Student: A helical tyrosine stands out at this site on KstR2, an HTH-type transcriptional repressor from Pelotomaculum. The binder is a nanobody, numbered sequentially.

Target: MPLDTEKNMNQSTLSLNKRDEIIRVAAKLFRSLGYIETSMKDIADRVNILKGSLYYHFSSKEELLNEVVNEGIDRLLVLAQQVYKQYEQSPRERLKHLVEIHILHLTRNNENLVIATNQIDKLSLEHRENYIYKRNLYEKLLRETLEEGIRVDEFSPVDIKLTVFAILGTCNWIIQWYKYDGPYSAEHIADYFSNLICDRMLANKR

Starting binder: QVQLQESGGGLVQPGGSLRLSCAASGTISRTSLLGWYRQAPGKERELVASIFGEFLIDYAESVEGRFTISRDNVKNTLYLQMNSLKPEDTAMYYCRDFSRFSWGQGTQVTVSS

Computed backbone of the complex, before any changes:
């Protein structure tokens, strides 16, 4: 068996795999220990690398926090864009699926979003403004979907701003009570809430 | 590390059009948030337009309806089509990749009244 066939692995590929691992481990430690309480050494130890090697990937703990929060919101934006494209012709179906992907995103891996909610004030001003801008971009998708649904008579007329707040508040509160091994599956919650919002709260009954 | 280079600026009369380009030295992720900023003399940089992915687009109120942002992922290039230009649009225009926090060198747009 040739022992040396795998020696020429792409170092850039290995570095990307390690970088992603560091971000995932950091998110778990920031969630479990707290951001302030987690050191760069704690992270390096958990991923089994030297602290100096960690600094090759990230210049500071704050830069790592920034990557953690952006990974969460960027993933949500990708999912939302896919929903927007797939359900371009029906604001009702689009909103249902936006609510569903939001809830599924929150329940499948919530470290990134919880960290963003609780630790945004630890980001540099520029990084914080960037994260808030991305969050507002997501909210704009909800607002535009409601506006279009009202315009084409799929939804009853409502206060757009207050309705977006209600949708987000309803969905985001799941972070506080959802348990992976609890009595409600993520899929059941997503179906229930999307139908409640789109078919009960917003339905054009007349 | 991706480097960004703006081009396409120049002097134009009010009501005219320009198309700005921003070329990247490497591959830009299809999921990157990209944007155009501008900075008028004595003012802070302000976001003019952004694009995430293929079509998640946002514009500053002052340019909505006149400017169009787009991207070509094959060419790794971001564009800003600017129509109905006004003297108030005079500024240095910068492109940015928000995911990597990269800035370009800028390209000057001057709309003479």

Tutor: That is the target's Tyr133, contacted by the binder's Leu33, Leu47, Ser50, Asp58 and Phe98. All structures and binding changes here are computed, and none is confirmed by measurement.

Student: Is L33F/L56D predicted to bind more weakly than the starting design, or more strongly?

Tutor: Far more weakly, by prediction, with no reliable pose. The binder's CDR1 Leu33 ordinarily packs against the target's Tyr133, Lys134 and Leu137, and its CDR2 Leu56 against Leu141. Aspartate may bring charge to a greasy spot.

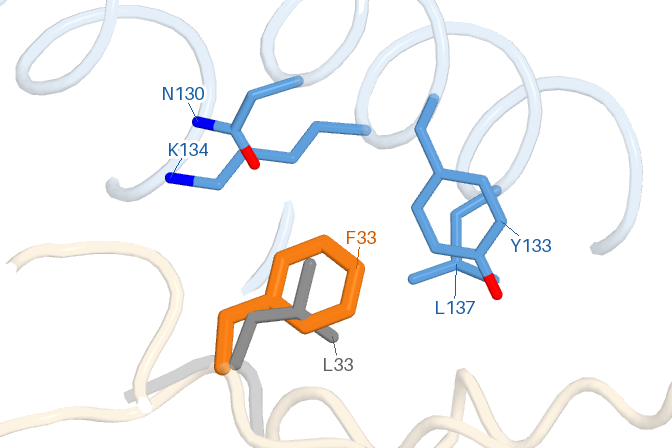
L33F overlaid on the earlier pose near Tyr133, Lys134 and Leu137, with the old side chain gray, the new orange and target residues blue. Each close-up shows one of several predicted models, with close polar atoms joined by dashes; the discussion ignores those that don't recur across predictions.

Student: True or false: L33F/F101L is expected to cost the binder some binding.

Tutor: True, binding is predicted to drop. CDR3's Phe101 gives up the ring that rests on the target's His127, while position 33 grows. Without a trustworthy pose, neither can be singled out.

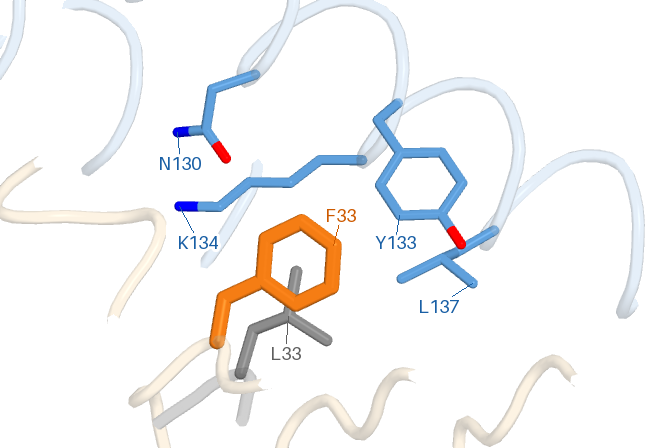
L33F beside the target's Tyr133, Lys134 and Leu137.

Student: Following F52H/S99Y, how does the binder compare?

Tutor: It is predicted to bind far worse, and its placement is uncertain. CDR2's Phe52 covers the target's Asp74, Leu77 and Val78, which may suit polar histidine less. Tyrosine adds bulk in CDR3, where Ser99 has no steady contact.

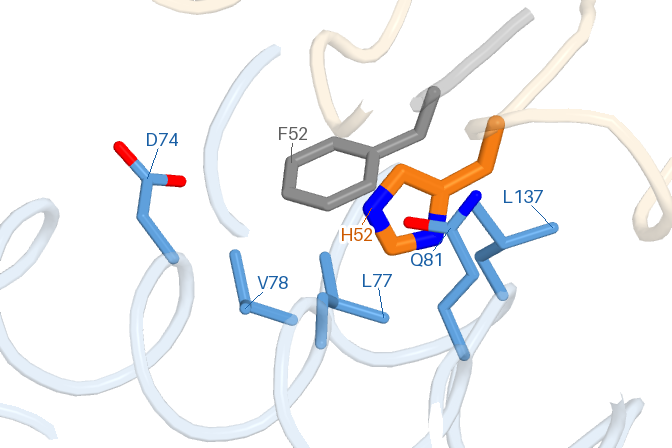
F52H beside the target's Asp74, Leu77 and Val78.

Student: Is L56W/D58Y/F98Q modelled as affinity-enhancing, reducing or neutral?

Tutor: Strongly reducing, by prediction, with no settled pose. CDR2's Asp58 normally hydrogen-bonds to the target's Tyr133, and CDR3's Phe98 lies against it and Asn130. Changing both, while enlarging Leu56, may disrupt that fit.

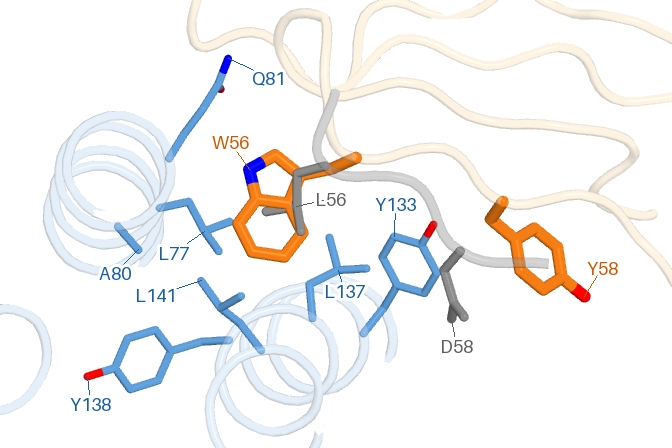
L56W/D58Y near the target's Tyr133, Leu137 and Leu141.

Student: Is S99N predicted to bind more weakly or more strongly?

Tutor: More strongly, the prediction says. Where serine has no steady partner, asparagine hydrogen-bonds to the target's Asp74 and Lys134. Its longer amide can both donate and accept, which probably explains the gain. This becomes the best design so far.

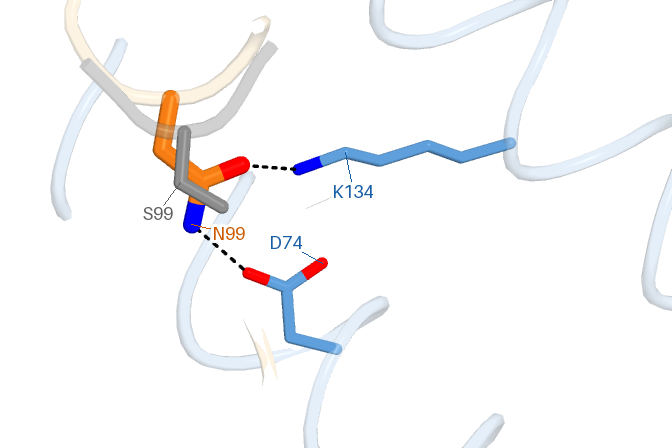
S99N with the target's Asp74 and Lys134.

Student: True or false: T31S/L33P/F52S is expected to cost binding.

Tutor: True, a large loss is predicted, and no dependable pose emerges. CDR1's Thr31 touches the target's Val78. Trimming it, Leu33 and Phe52 removes much nonpolar surface, and proline may distort the backbone.

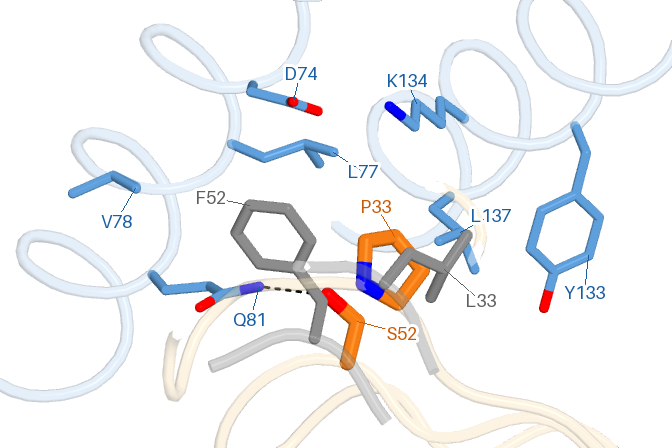
F52S/L33P near the target's Leu77, Val78 and Tyr133.

Student: Following R96N/F98Y, how does predicted binding compare with the best design so far?

Tutor: It is expected to be far worse. CDR3's Arg96 forms a salt bridge with the target's Glu126, which neutral asparagine cannot keep. Position 98 also gains a hydroxyl, and the pose is too uncertain to assign blame.

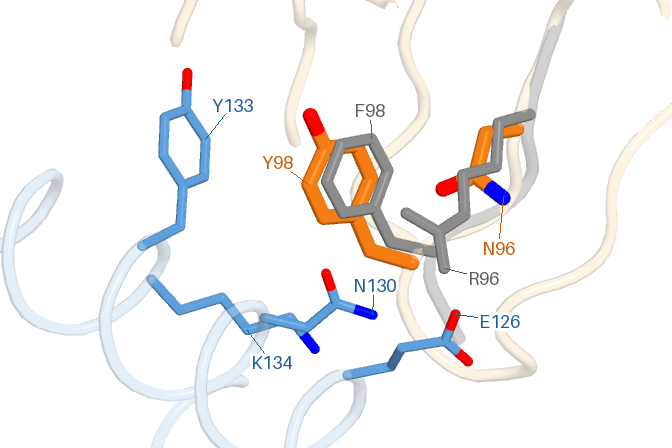
F98Y/R96N near the target's Glu126, Asn130 and Tyr133.

Student: How would you categorise F52D/I57P/F98Y?

Tutor: Strongly affinity-reducing in the model, with no credible pose. Aspartate at 52 would face the target's acidic Asp74 and nonpolar Leu77. CDR2's Ile57 only grazes Lys140, but proline could bend the binder's backbone there.

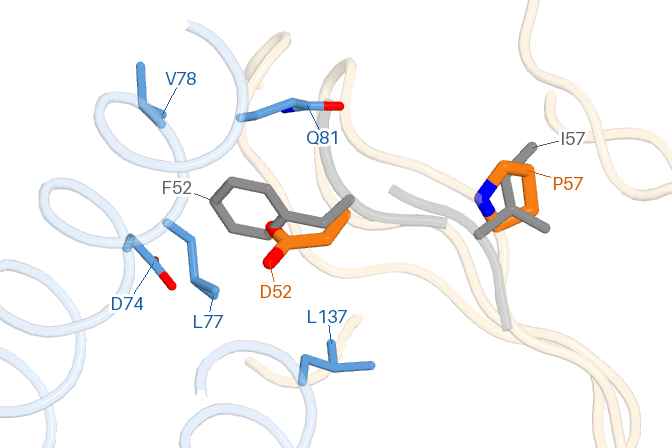
F52D/I57P overlaid on the earlier pose near the target's Asp74, Leu77 and Val78.

Student: Is L33F/S50I/L56I predicted to be weaker or stronger?

Tutor: Weaker, most likely. Ile56 reaches the target's Leu77, Gln81 and Leu137 as well as Leu141. But Phe33 loses Tyr133, and isoleucine at CDR2 position 50 lacks serine's hydroxyl for bonding to it. Those losses may outweigh the extra packing.

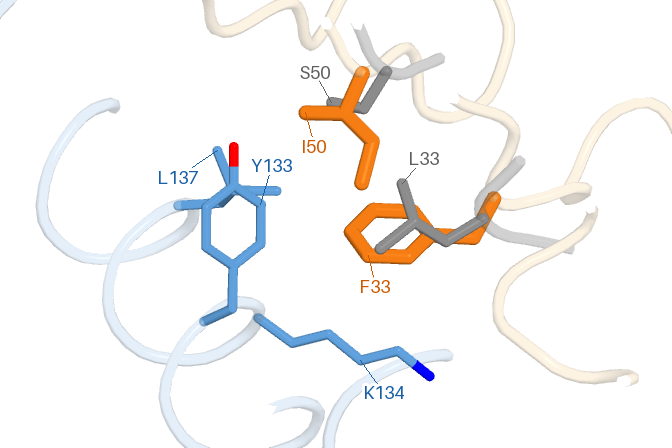
L33F/S50I around the target's Tyr133, Lys134 and Leu137.

Student: True or false: L33W is expected to cost binding.

Tutor: True, the prediction shows a loss. Tryptophan trades the target's Leu137 for Asn130. Elsewhere, the binder's Thr31 and Phe52 leave Val78 and Ser50 stops packing on Tyr133, although Phe52 gains Lys134 and Leu56 gains Leu77. The bulky ring seems to shift the interface.

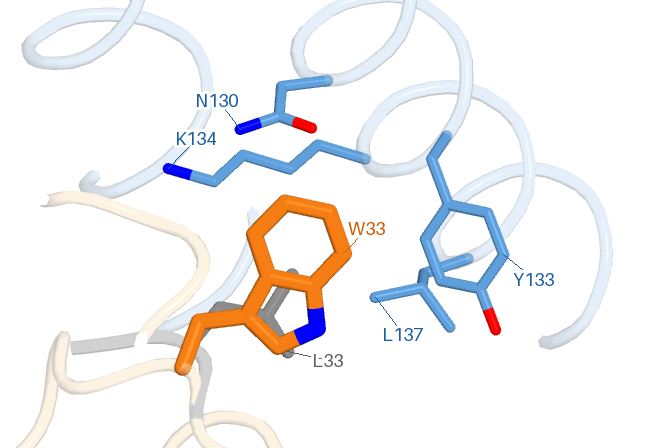
L33W among the target's Asn130, Tyr133, Lys134 and Leu137.

Student: Following L56N, how does the binder compare?

Tutor: It is predicted to bind far worse and has no convincing pose. This lone mutation puts a polar amide where leucine meets the target's Leu141, suggesting that the position needs a hydrophobic side chain.

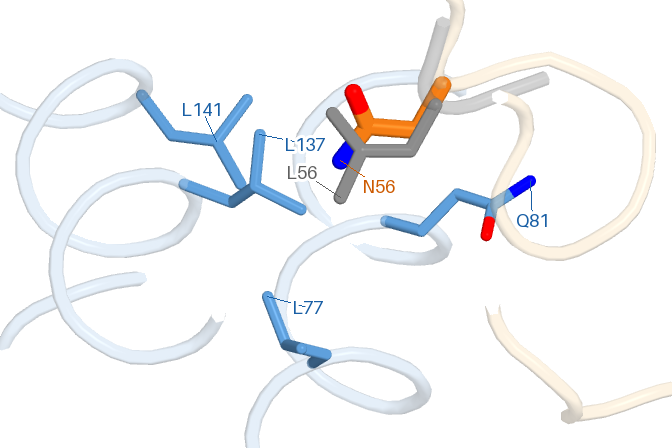
L56N near the target's Leu77, Leu137 and Leu141.

Student: Which category fits F52M/D58N?

Tutor: Affinity-enhancing, by prediction, so both carry forward. Met52 keeps only the target's Leu77. Asn58 retains the Tyr133 hydrogen bond and Leu137 contact, and packs on Lys140, with which Asp58 formed a salt bridge. The binder's Leu56 gains Leu77, while Phe55 loses Gln81. These contacts don't readily explain the improvement.

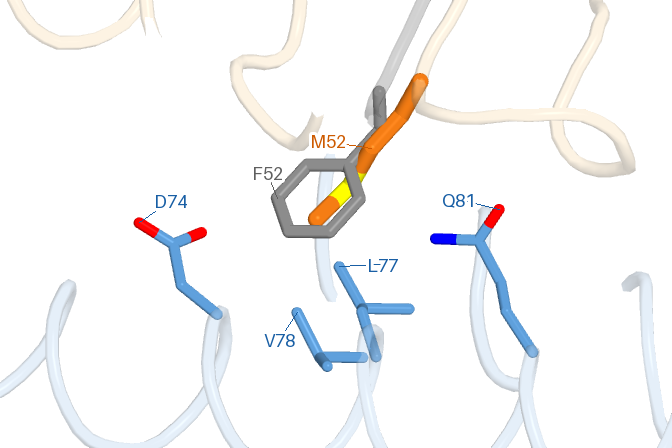
F52M near the target's Asp74, Leu77 and Val78.

Student: Is G53Y/F55L expected to be weaker or stronger?

Tutor: Much weaker, most likely. In CDR2, Tyr53 presses on the target's Gln81, which glycine only brushes. Leu55 keeps Lys85 and gains Gln81, but loses Tyr84 and Glu88. The backbone hydrogen bond from the binder's Glu54 to Gln81 also disappears, perhaps because the loop needs glycine's flexibility.

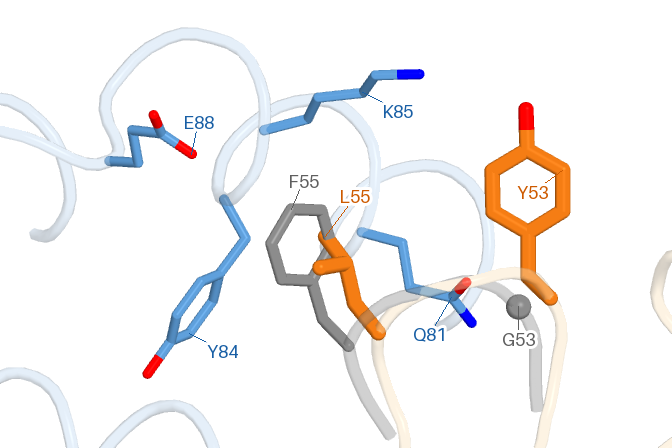
F55L/G53Y near the target's Gln81, Tyr84, Lys85 and Glu88.

Student: True or false: T31H/E54L/F98Y is predicted to cost binding.

Tutor: True, in the model. His31 still meets the target's Val78, and Tyr98 adds Asn130 to its Tyr133 contact. However, Leu54 loses the backbone hydrogen bond to Gln81, and Leu56 slips off Leu77. A loosened CDR2 is a plausible cause.

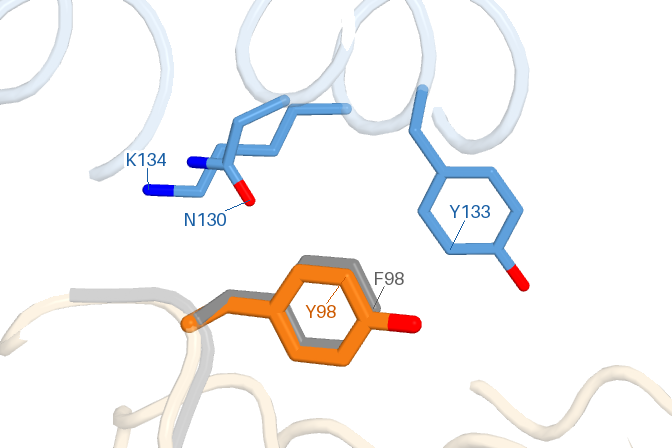
F98Y beside the target's Asn130, Tyr133 and Lys134.

Student: Following L33R/F55M/R96K, how does the binder compare?

Tutor: It is expected to bind far worse, with its position unresolved. Arginine at 33 would bring positive charge near the target's Lys134. Methionine removes the ring beside Tyr84, and lysine may reach Glu126 less well than arginine.

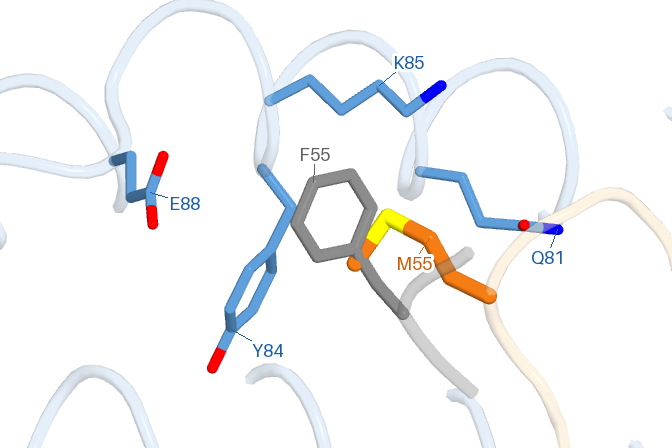
F55M near the target's Tyr84, Lys85 and Glu88.

Student: How would you categorise M52F/F55V/L56I?

Tutor: Affinity-enhancing, as computed, and all three are kept. Restored Phe52 regains the target's Asp74 and Val78. Val55 gives up Glu88 but holds Tyr84 and Lys85, adding packing and a backbone hydrogen bond with Gln81. Ile56 keeps Leu77, Gln81 and Leu141, losing Leu137. CDR2 may sit more snugly, though no mutation earns the credit alone.

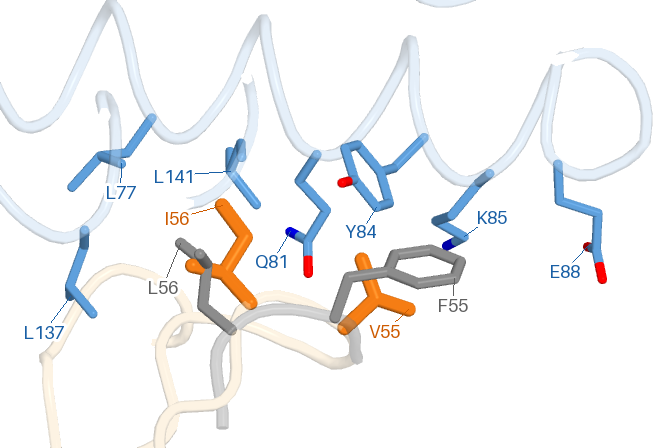
L56I/F55V near the target's Leu77, Gln81, Tyr84 and Leu141.

Student: Is E54Y/F101M predicted to be weaker or stronger?

Tutor: Weaker, most likely. Tyr54 keeps the backbone hydrogen bond to the target's Gln81 but loses glutamate's salt bridge with Lys85. Met101 touches Glu126, His127 and Asn130 just as phenylalanine does, so the missing charge is the more visible suspect.

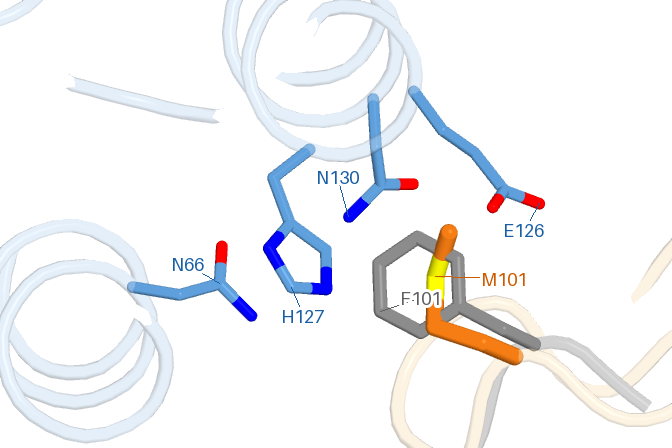
F101M beside the target's Glu126, His127 and Asn130.

Student: Which design is best overall?

Tutor: The one carrying F55V/L56I/D58N/S99N relative to the start. It is predicted to bind far better than the starting design, with a confidently modelled interface.

Final binder: QVQLQESGGGLVQPGGSLRLSCAASGTISRTSLLGWYRQAPGKERELVASIFGEVIINYAESVEGRFTISRDNVKNTLYLQMNSLKPEDTAMYYCRDFNRFSWGQGTQVTVSS

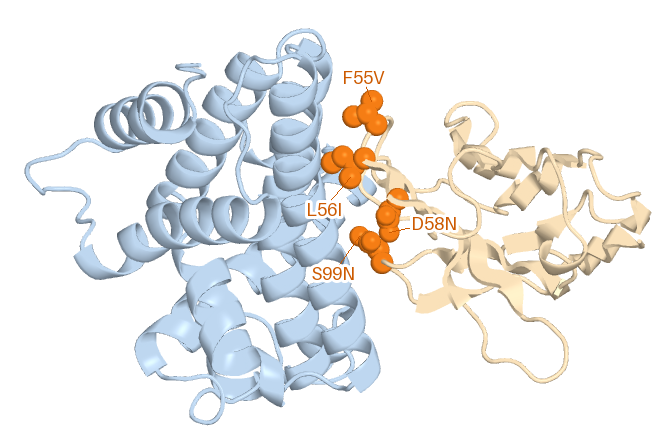
The final complex, with the target pale blue, the binder pale orange and side chains that differ from the start as orange spheres.

Student: What does this target want from a binder?

Tutor: The predictions favor a hydrophobic core with well-placed polar partners. Around the target's Tyr133, that means the binder's Leu33, Leu47 and Phe98 for packing, with Ser50 and Asn58 for hydrogen bonds. Phe52 covers Leu77 and Val78, though methionine also appears in an improved design. Val55 meets Tyr84, and an aliphatic residue at 56 meets Leu141.

They also favor the binder's Asn99 bridging Asp74 and Lys134, Glu54 opposite Lys85, Arg96 opposite Glu126, and a CDR2 backbone that hydrogen-bonds to Gln81.

The clearest things to avoid are tryptophan at 33 and asparagine at 56, each tested alone. Polar residues at 52, prolines, and replacements for Gly53 or Phe98 also look unfavorable, but that evidence comes only from combined mutations.